Swaps in an antibody Fv modelled against the small subunit of molybdopterin synthase

Target, molybdopterin synthase small subunit (residues unprefixed): MATVNFLGPINKKSISVTCSSLKELKEFLSEDKDLKEWLSLCAVAVNDKIVSSLDIKLKDDDVVNLLPPVSGG

Starting Fv (heavy chain H:, light chain L:, each numbered sequentially): VH: QVQLVQSGAEVKKPGASVKVSCKAFGYTSTHYTIHWVRQAPGQGLEWVGWIQIKYGRPNYAQKFQGRVTMTRDTSISTAYMELSRLRSDDTAVYYCARYRGLHTDETIWGQGTMVTVSS VL: DIQMTQSPSSVSASVGDRVTIACRASESVRNHLNWYQQRPGKAPQLLIYAADDLASGVPSRFSGSGSGTDFTLTINSLQPEDFATYYCQQDKGAYVTFGGGTKLEIK

In silico complex, binder last:
């Protein structure tokens, strides 16, 4: 299962997910109302690479980091 | 509350197949995964596989590849596990489970379905 | 597959005792380690998730610790309802795996 880490102020423990793509993951995470708002603000990294497409496939042992905005510059 | 209700006990002969159902109540989303776990009498828990309900995508334990098929019918909120070419060591209680999610820290288990394989 | 090894396989203890149960993974599962309790004739119930988080409704006498490959379930001040079998389970890998179980019996 892939791992999802919630960084910074999101304040949630890592979870294991059965999602096969970032699109599927976004749909899953959007069921949590607090996370839905974070998803509109976060950058997403897969295996430490920032990605811009929801079509990215997820494999087992992939690590997805949700990266909230950096404040203060 | 979310509840999983399984089909009744089954008695089968070696070489037959069994299909166990697991109906979900109290939750309308299809963004969840049903795991199947079995327990032979006096033995520990053994994971059989999972199925992602929305997409119908299964993942099977290697031991069961080629003998197990997991399906679902989202219109009646029901997952199925079919095990073929049964043998006596498939005798077990078969559970469906919905693992904890983002906004719940409970794992929900069905009541179990006893499958007995005997000649 | 990630193999999960529990020890001991059984333990005898008295009400009020402190009990520890160990679980070792064959490779790192980070914090993706869960603990289940199974009372005789019942489906398993989640006790601990993410290595150390108590599931809803679980008494505070239960605690989990560890990360990576070595994990511990601790029961402080054992109660009569705690006599059951305990399983660890990892969900990091491609295949979910359970430990062999630890049966906790009344002394």
């Amino acid at each position: 299962m892939a791992t999802v880490n919630f960084l910074g102020p999101i304040n949630k423990k890592s979870i294991s997910v059965t999602c096969s793509s970032l699109k599927e993951l976004k749909e899953f995470l959007s069921e949590d109302k607090d996370l839905k708002e974070w998803l509109s603000l976060c950058a997403v990294a897969v295996n430490d690479k920032i990605v811009s497409s929801l079509d990215i496939k997820l494999k087992d042992d992939d690590v997805v980091n949700l990266l909230p905005p950096v404040s203060g510059g | 509350q979310v509840q999983l209700v399984q089909s009744g006990a089954e008695v089968k002969k070696p070489g037959a197949s069994v299909k166990v159902s697991c109906k979900a109540f109290g939750y309308t989303s299809t963004h969840y995964t049903i795991h199947w776990v079995r327990q032979a009498p006096g033995q520990g828990l053994e994971w059989v596989g999972w199925i992602q309900i929305k997409y119908g995508r299964p993942n099977y334990a290697q031991k069961f590849q080629g003998r197990v098929t997991m399906t679902r019918d989202t219109s009646i909120s029901t997952a199925y596990m079919e095990l073929s070419r049964l043998r006596s060591d498939d005798t077990a209680v078969y559970y469906c489970a919905r693992y904890r999610g983002l906004h719940t820290d409970e794992t929900i288990w069905g009541q179990g379905t006893m499958v007995t394989v005997s000649s | 597959d990630i193999q999960m090894t529990q020890s001991p396989s059984s333990v005898s203890a008295s009400v009020g005792d402190r009990v520890t149960i160990a679980c070792r993974a064959s490779e790192s599962v980070r914090n993706h380690l869960n603990w289940y309790q199974q009372r005789p004739g019942k489906a398993p119930q989640l006790l601990i998730y993410a290595a150390d988080d108590l599931a809803s409704g679980v008494p505070s006498r239960f605690s989990g610790s560890g990360s990576g490959t070595d994990f511990t379930l601790t029961i402080n001040s054992l109660q009569p309802e705690d006599f059951a079998t305990y399983y660890c389970q990892q969900d990091k890998g491609a295949y979910v795996t359970f430990g062999g179980g630890t049966k906790l019996e009344i002394k």

All structures and binding effects here are computed, so experiments might show something different.

Variant 1. H:T33L in CDR-H1 replaces a threonine that hydrogen-bonds to and rests against T18, and L:D53G in CDR-L2 removes an aspartate salt-bridged to K13. The predicted interaction with the target suffers greatly, and the starting design remains the baseline. No reliable binding geometry emerges. Neither new residue can make its predecessor's polar bond, which may explain the loss.

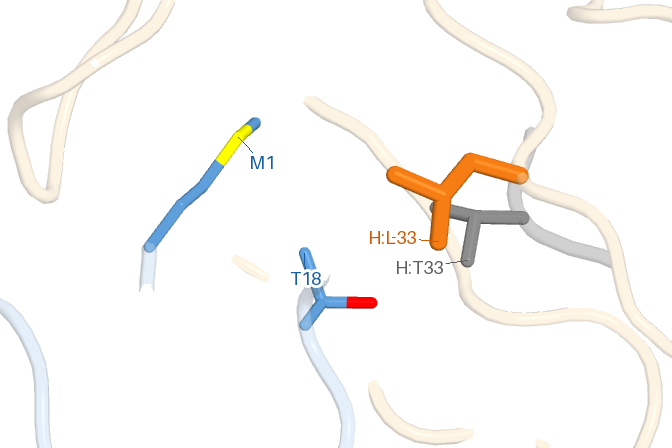
H:T33L is shown near M1 and T18, with the old side chain gray, the new one orange and target residues blue. These views use one predicted model apiece and draw its polar contacts as dashes; only those that persist from model to model count as bonds in the text.

Variant 2. H:R100H and H:G101A alter CDR-H3, where the arginine only grazes S14 and I15 and the glycine makes no lasting contact. With these swaps, predicted binding improves greatly, and both enter the baseline. H:H100 lies against F28 and hydrogen-bonds to E31, while H:A101 meets I15 and F28. Together they probably cover this hydrophobic patch better and secure its polar edge, though their shares cannot be separated.

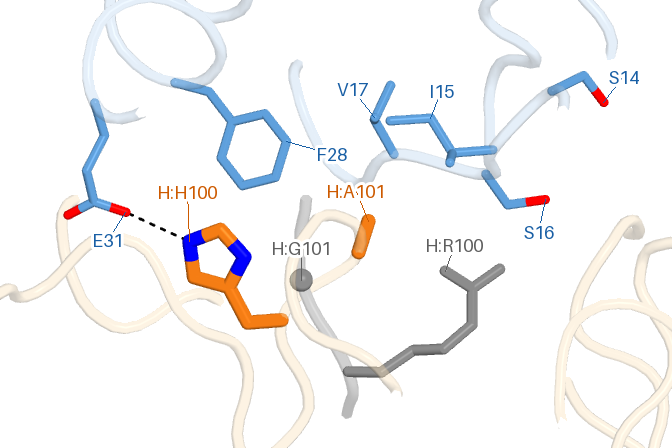
H:R100H and H:G101A are shown with S14, I15, S16, V17, F28 and E31.

Variant 3. H:T33D replaces the threonine bonded to T18, and H:Q52E changes a CDR-H2 glutamine that skims the same residue. The result is a large loss of predicted affinity, and the baseline stands. H:E52 rests on T18, but H:D33 hardly reaches it, and H:R57 loses its bond to the T18 backbone. Two carboxylates beside a neutral threonine may be costly to strip of water.

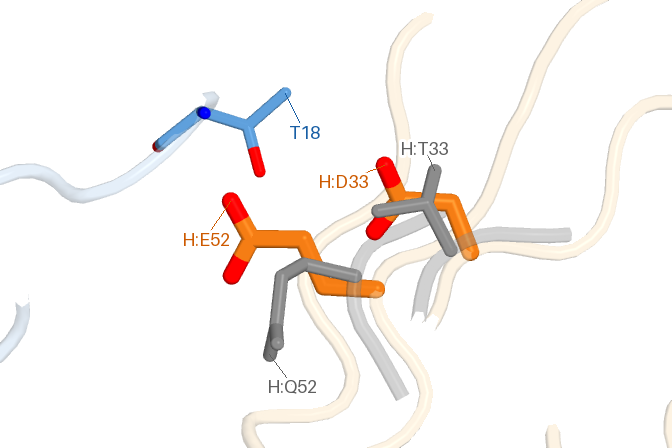
H:Q52E and H:T33D are shown beside T18.

Variant 4. H:H31Y changes a CDR-H1 histidine lying on the helical residues E27, F28 and E31, and L:K92W changes a CDR-L3 lysine loosely touching M1, T3, S16 and D61. Relative to the baseline, this is predicted to be a much weaker binder and is dropped. The tyrosine keeps the same partners and the tryptophan settles against T3, so the contacts do not explain the decline.

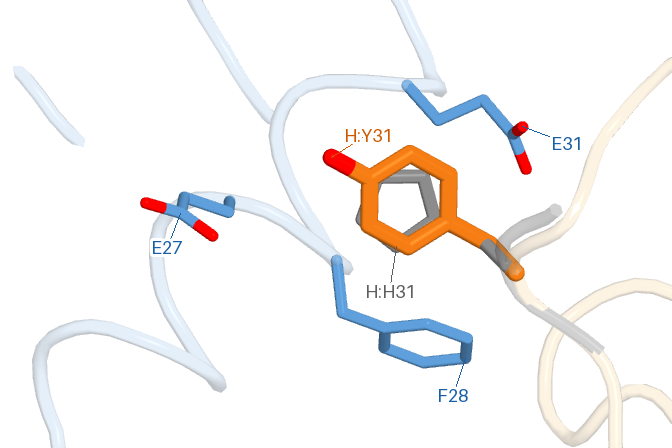
H:H31Y is shown with E27, F28 and E31.

Variant 5. H:W50I replaces a CDR-H2 tryptophan resting on T18, and L:K92Y replaces the loosely engaged lysine. Modelled binding under these swaps is severely impaired, and neither is kept. Both new side chains make only glancing contact, and the hydrogen bonds from H:T33 to T18 and L:G93 to M1 disappear. Isoleucine is probably too small to stand in for the indole, although the tyrosine may also contribute.

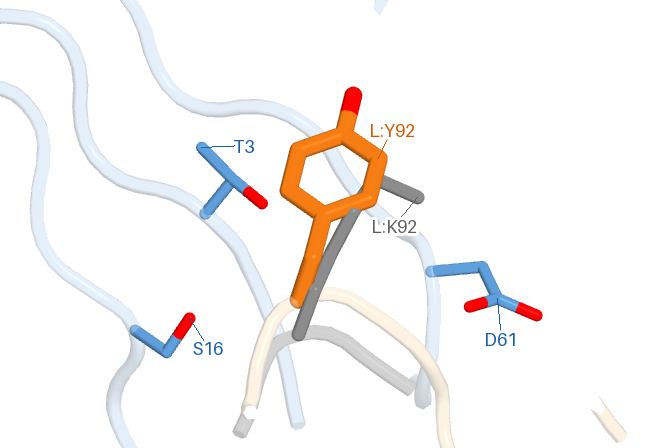
L:K92Y is shown with T3, S16 and D61.

Variant 6. H:S29N changes a CDR-H1 serine hydrogen-bonded to E31, and H:W50V removes the tryptophan from T18. The computed interaction suffers heavily, leaving the baseline unchanged. The asparagine only brushes E31, the valine has no stable partner, and H:T33 again loses its bond to T18. That recurrence suggests that the tryptophan also helps hold neighbouring contacts in place.

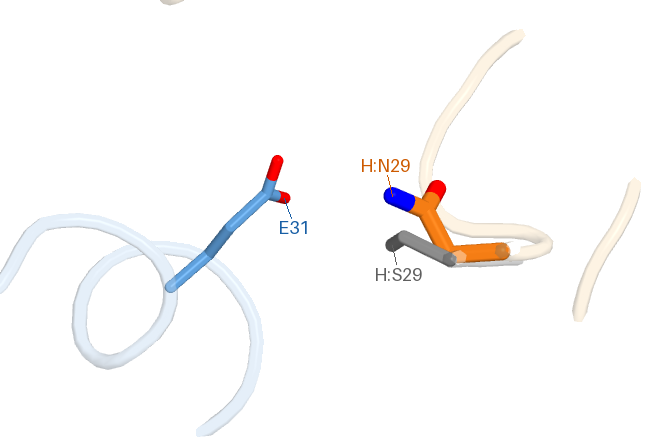
H:S29N is shown beside E31.

Variant 7. H:R57Y replaces a CDR-H2 arginine that hydrogen-bonds to S20 and the T18 backbone and pairs with E24. H:L102V shortens a CDR-H3 leucine nestled among I15, F28, L29 and L35. For this pair, predicted binding suffers greatly, and both swaps are discarded. The complex cannot be modelled with confidence. Tyrosine lacks arginine's charge and multiple donors, and valine lacks leucine's reach, so either could be responsible.

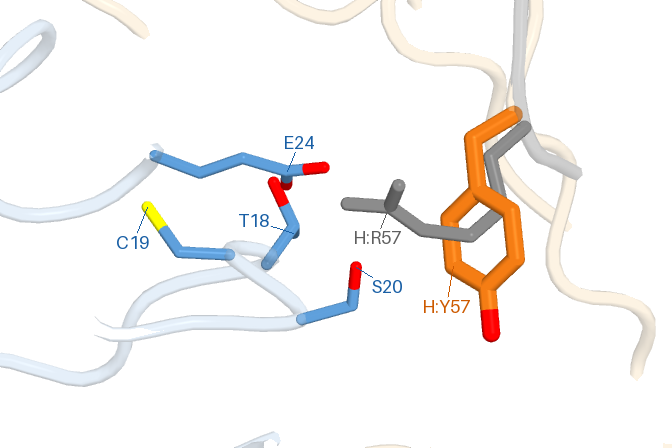
H:R57Y, overlaid on the baseline pose, is shown with T18, C19, S20 and E24.

Variant 8. H:A101Y enlarges the alanine on I15 and F28. L:H32Y replaces a CDR-L1 histidine that hydrogen-bonds to S14 and S16 and lies against I15 and S16. Predicted affinity falls steeply, and the baseline holds. No dependable pose is found, but a plausible reading is that one or both sites lack room for tyrosine.

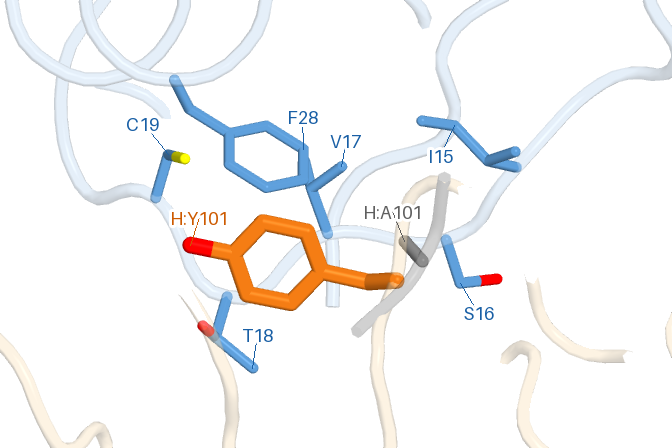
H:A101Y is shown with I15, S16, V17, T18, C19 and F28.

Variant 9. H:H31Y again replaces the histidine on E27, F28 and E31, now with L:G93V at a CDR-L3 glycine whose backbone bonds to that of M1. This variant is expected to bind more weakly than the baseline and is set aside. The tyrosine retains the helix contacts, but the valine loses the backbone bond, and L:A94 leaves D60. A branched residue may disfavor the loop shape that glycine allows.

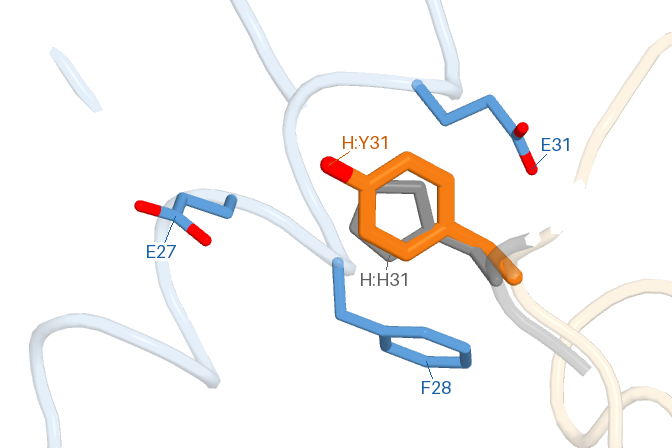
H:H31Y is shown against E27, F28 and E31.

Variant 10. H:S29H replaces the serine bonded to E31, and L:G93F replaces the glycine bonded to M1. Predicted binding under these swaps is impaired, so neither carries forward. Both original bonds vanish, although the phenylalanine leans on D61 and E31 gains hydrogen bonds from H:T30 and H:H31. The new contacts apparently fail to compensate, perhaps because a nonpolar ring is a poor partner for aspartate.

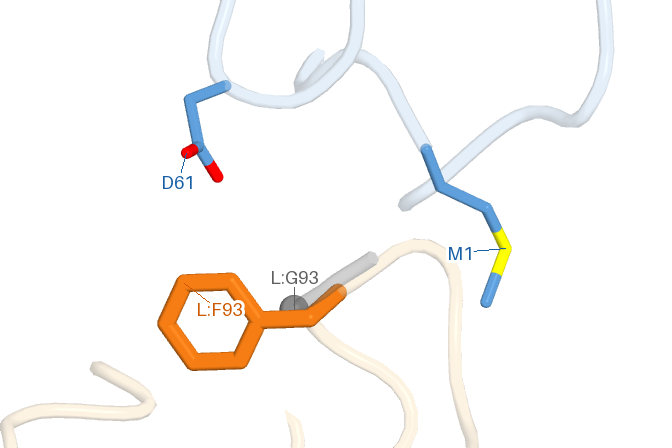
L:G93F is shown with M1 and D61.

Variant 11. L:D53N neutralizes an aspartate paired with K13, and L:V96D puts a charge in place of a CDR-L3 valine that grazes M1. The modelled interaction suffers badly, and the baseline is retained. The Fv finds no convincing placement. Losing the salt bridge or partly burying a new carboxylate could each account for this.

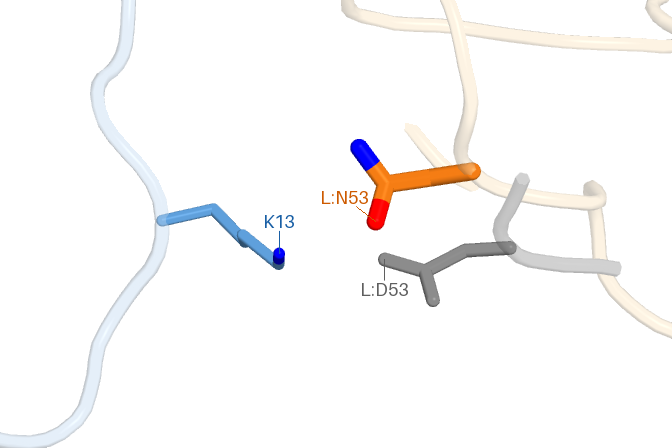
L:D53N is shown beside K13.

Variant 12. L:N31L and L:H32N alter neighbours in CDR-L1 that both hydrogen-bond to S14, with the histidine also engaging I15 and S16. Here predicted binding suffers, and the swaps are not adopted. The leucine makes no persistent contact and the new asparagine only skims T3 and S16. A looser hold on this stretch probably outweighs new contacts from H:Y99 to M1 and S16.

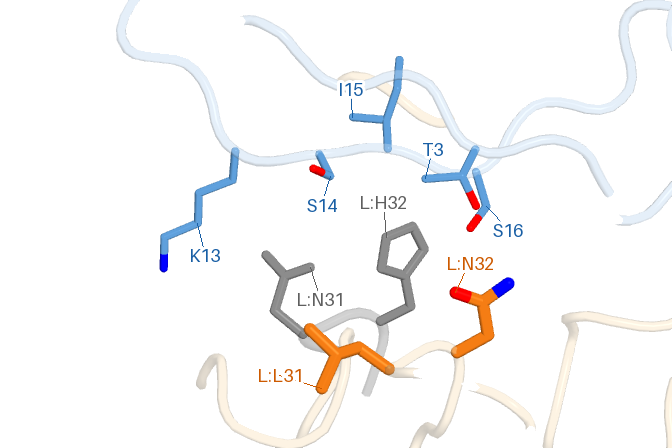
L:H32N and L:N31L are shown with T3, K13, S14, I15 and S16.

Variant 13. L:N31Q lengthens the asparagine bonded to S14, and L:D91L replaces a CDR-L3 aspartate that bonds to S16 through its own backbone. The result is a gain in predicted affinity, and both swaps join the baseline. The leucine keeps the backbone bond, while the glutamine merely brushes K13. L:H32 shifts its hydrogen bonding from S14 and S16 to T3, L:A50 closes against K13, and H:T33 loses its bond to T18. Removing a carboxylate with no salt bridge to the target may make this surface easier to bury.

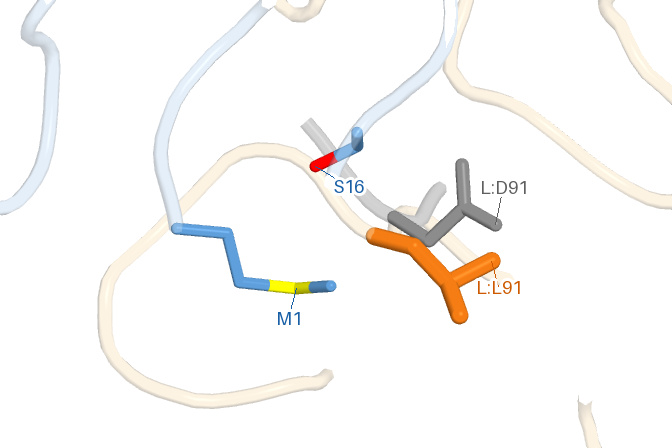
L:D91L is shown with M1 and S16.

Variant 14. L:Q31N reverts the glutamine near K13, and L:A94K replaces a CDR-L3 alanine resting on D60. This variant is predicted to bind about as well as the baseline, which stays in place. The lysine touches D60 without forming a salt bridge, L:H32 returns to bonding with S14 and S16, and L:G93 loses its bond to M1. The parity suggests that L:D91L mattered more than L:N31Q in variant 13, though the added lysine prevents a clean comparison.

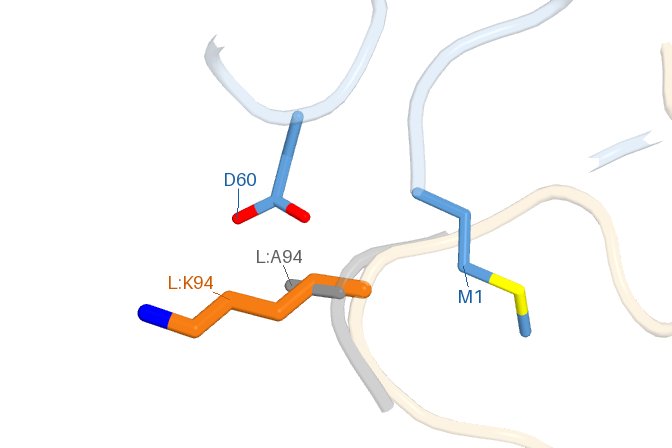
L:A94K is shown with M1 and D60.

Variant 15. H:H31W enlarges the histidine on E27, F28 and E31, and L:H32N shrinks the one that bonds to T3 and covers S14 through S16. Computed binding is strongly impaired, and neither swap is retained. The tryptophan extends to E24, but H:R57 loses its bond to S20, and the asparagine offers only a hydrogen bond to S16. Lost light-chain packing and extra bulk against the helix may both contribute.

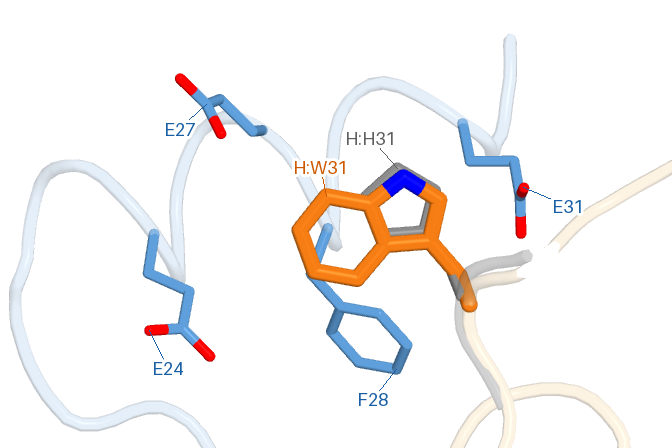
H:H31W is shown with E24, E27, F28 and E31.

Variant 16. H:Y99N replaces a CDR-H3 tyrosine that scarcely meets S16, and L:D52N neutralizes a CDR-L2 aspartate paired with K13. The predicted interaction is essentially unaffected, and the baseline is unchanged. H:N99 has no regular partner, L:N52 hydrogen-bonds to K13, and H:T33 regains its hold on T18. A neutral partner for K13 may suffice while L:D53 still supplies a charge.

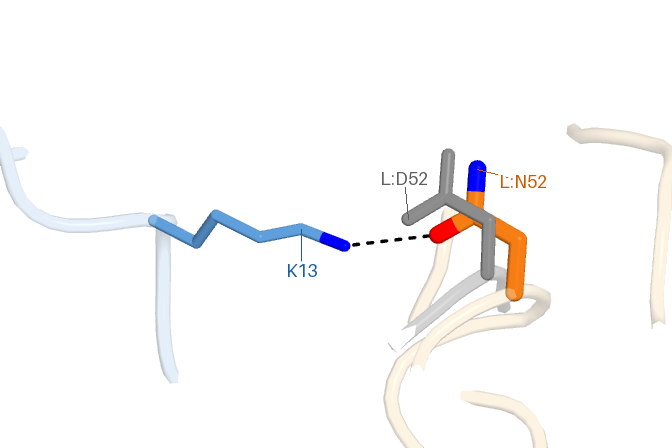
L:D52N is shown beside K13.

The best design overall is variant 13, which carries H:R100H, H:G101A, L:N31Q and L:D91L. Its interface is modelled with confidence, and it is predicted to bind far better than the starting Fv.

Final Fv: VH: QVQLVQSGAEVKKPGASVKVSCKAFGYTSTHYTIHWVRQAPGQGLEWVGWIQIKYGRPNYAQKFQGRVTMTRDTSISTAYMELSRLRSDDTAVYYCARYHALHTDETIWGQGTMVTVSS VL: DIQMTQSPSSVSASVGDRVTIACRASESVRQHLNWYQQRPGKAPQLLIYAADDLASGVPSRFSGSGSGTDFTLTINSLQPEDFATYYCQQLKGAYVTFGGGTKLEIK

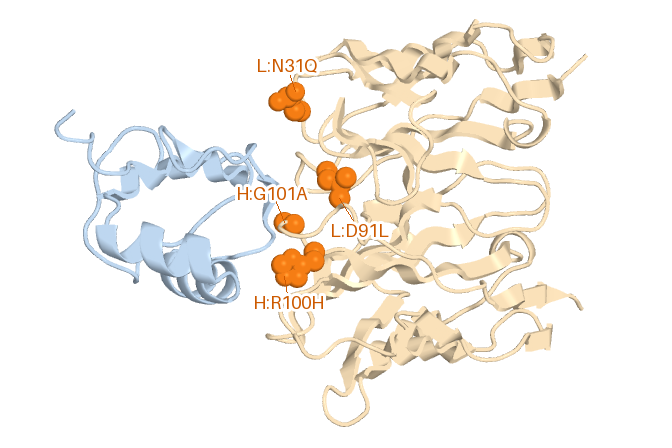
The final complex is shown with the target pale blue, the binder pale orange and the side chains that differ from the start as orange spheres.

Because every variant combines two swaps, preferences at single positions are inferences. On the hydrophobic patch of I15, F28, L29 and L35, the predictions favor a close-fitting CDR-H3: a histidine at H:100 that also bonds to E31, a small alanine at H:101 and a leucine at H:102. Around it, they favor keeping H:S29 and H:H31 against the helix, the broad ring of H:W50 on T18, and the positive charge of H:R57 beside E24.

In the light chain, the predictions favor histidine at L:32 along S14 to S16, an acid at L:53 facing K13, leucine over aspartate at L:91, and glycine at L:93. They tolerate either amide at L:31, lysine at L:94, and asparagine at L:52 and H:99. They disfavor the variants with larger aromatics at H:31, H:101, L:32 or L:92, smaller side chains at H:50, H:102 or L:32, bulk at L:93, or new acids near T18 or at L:96.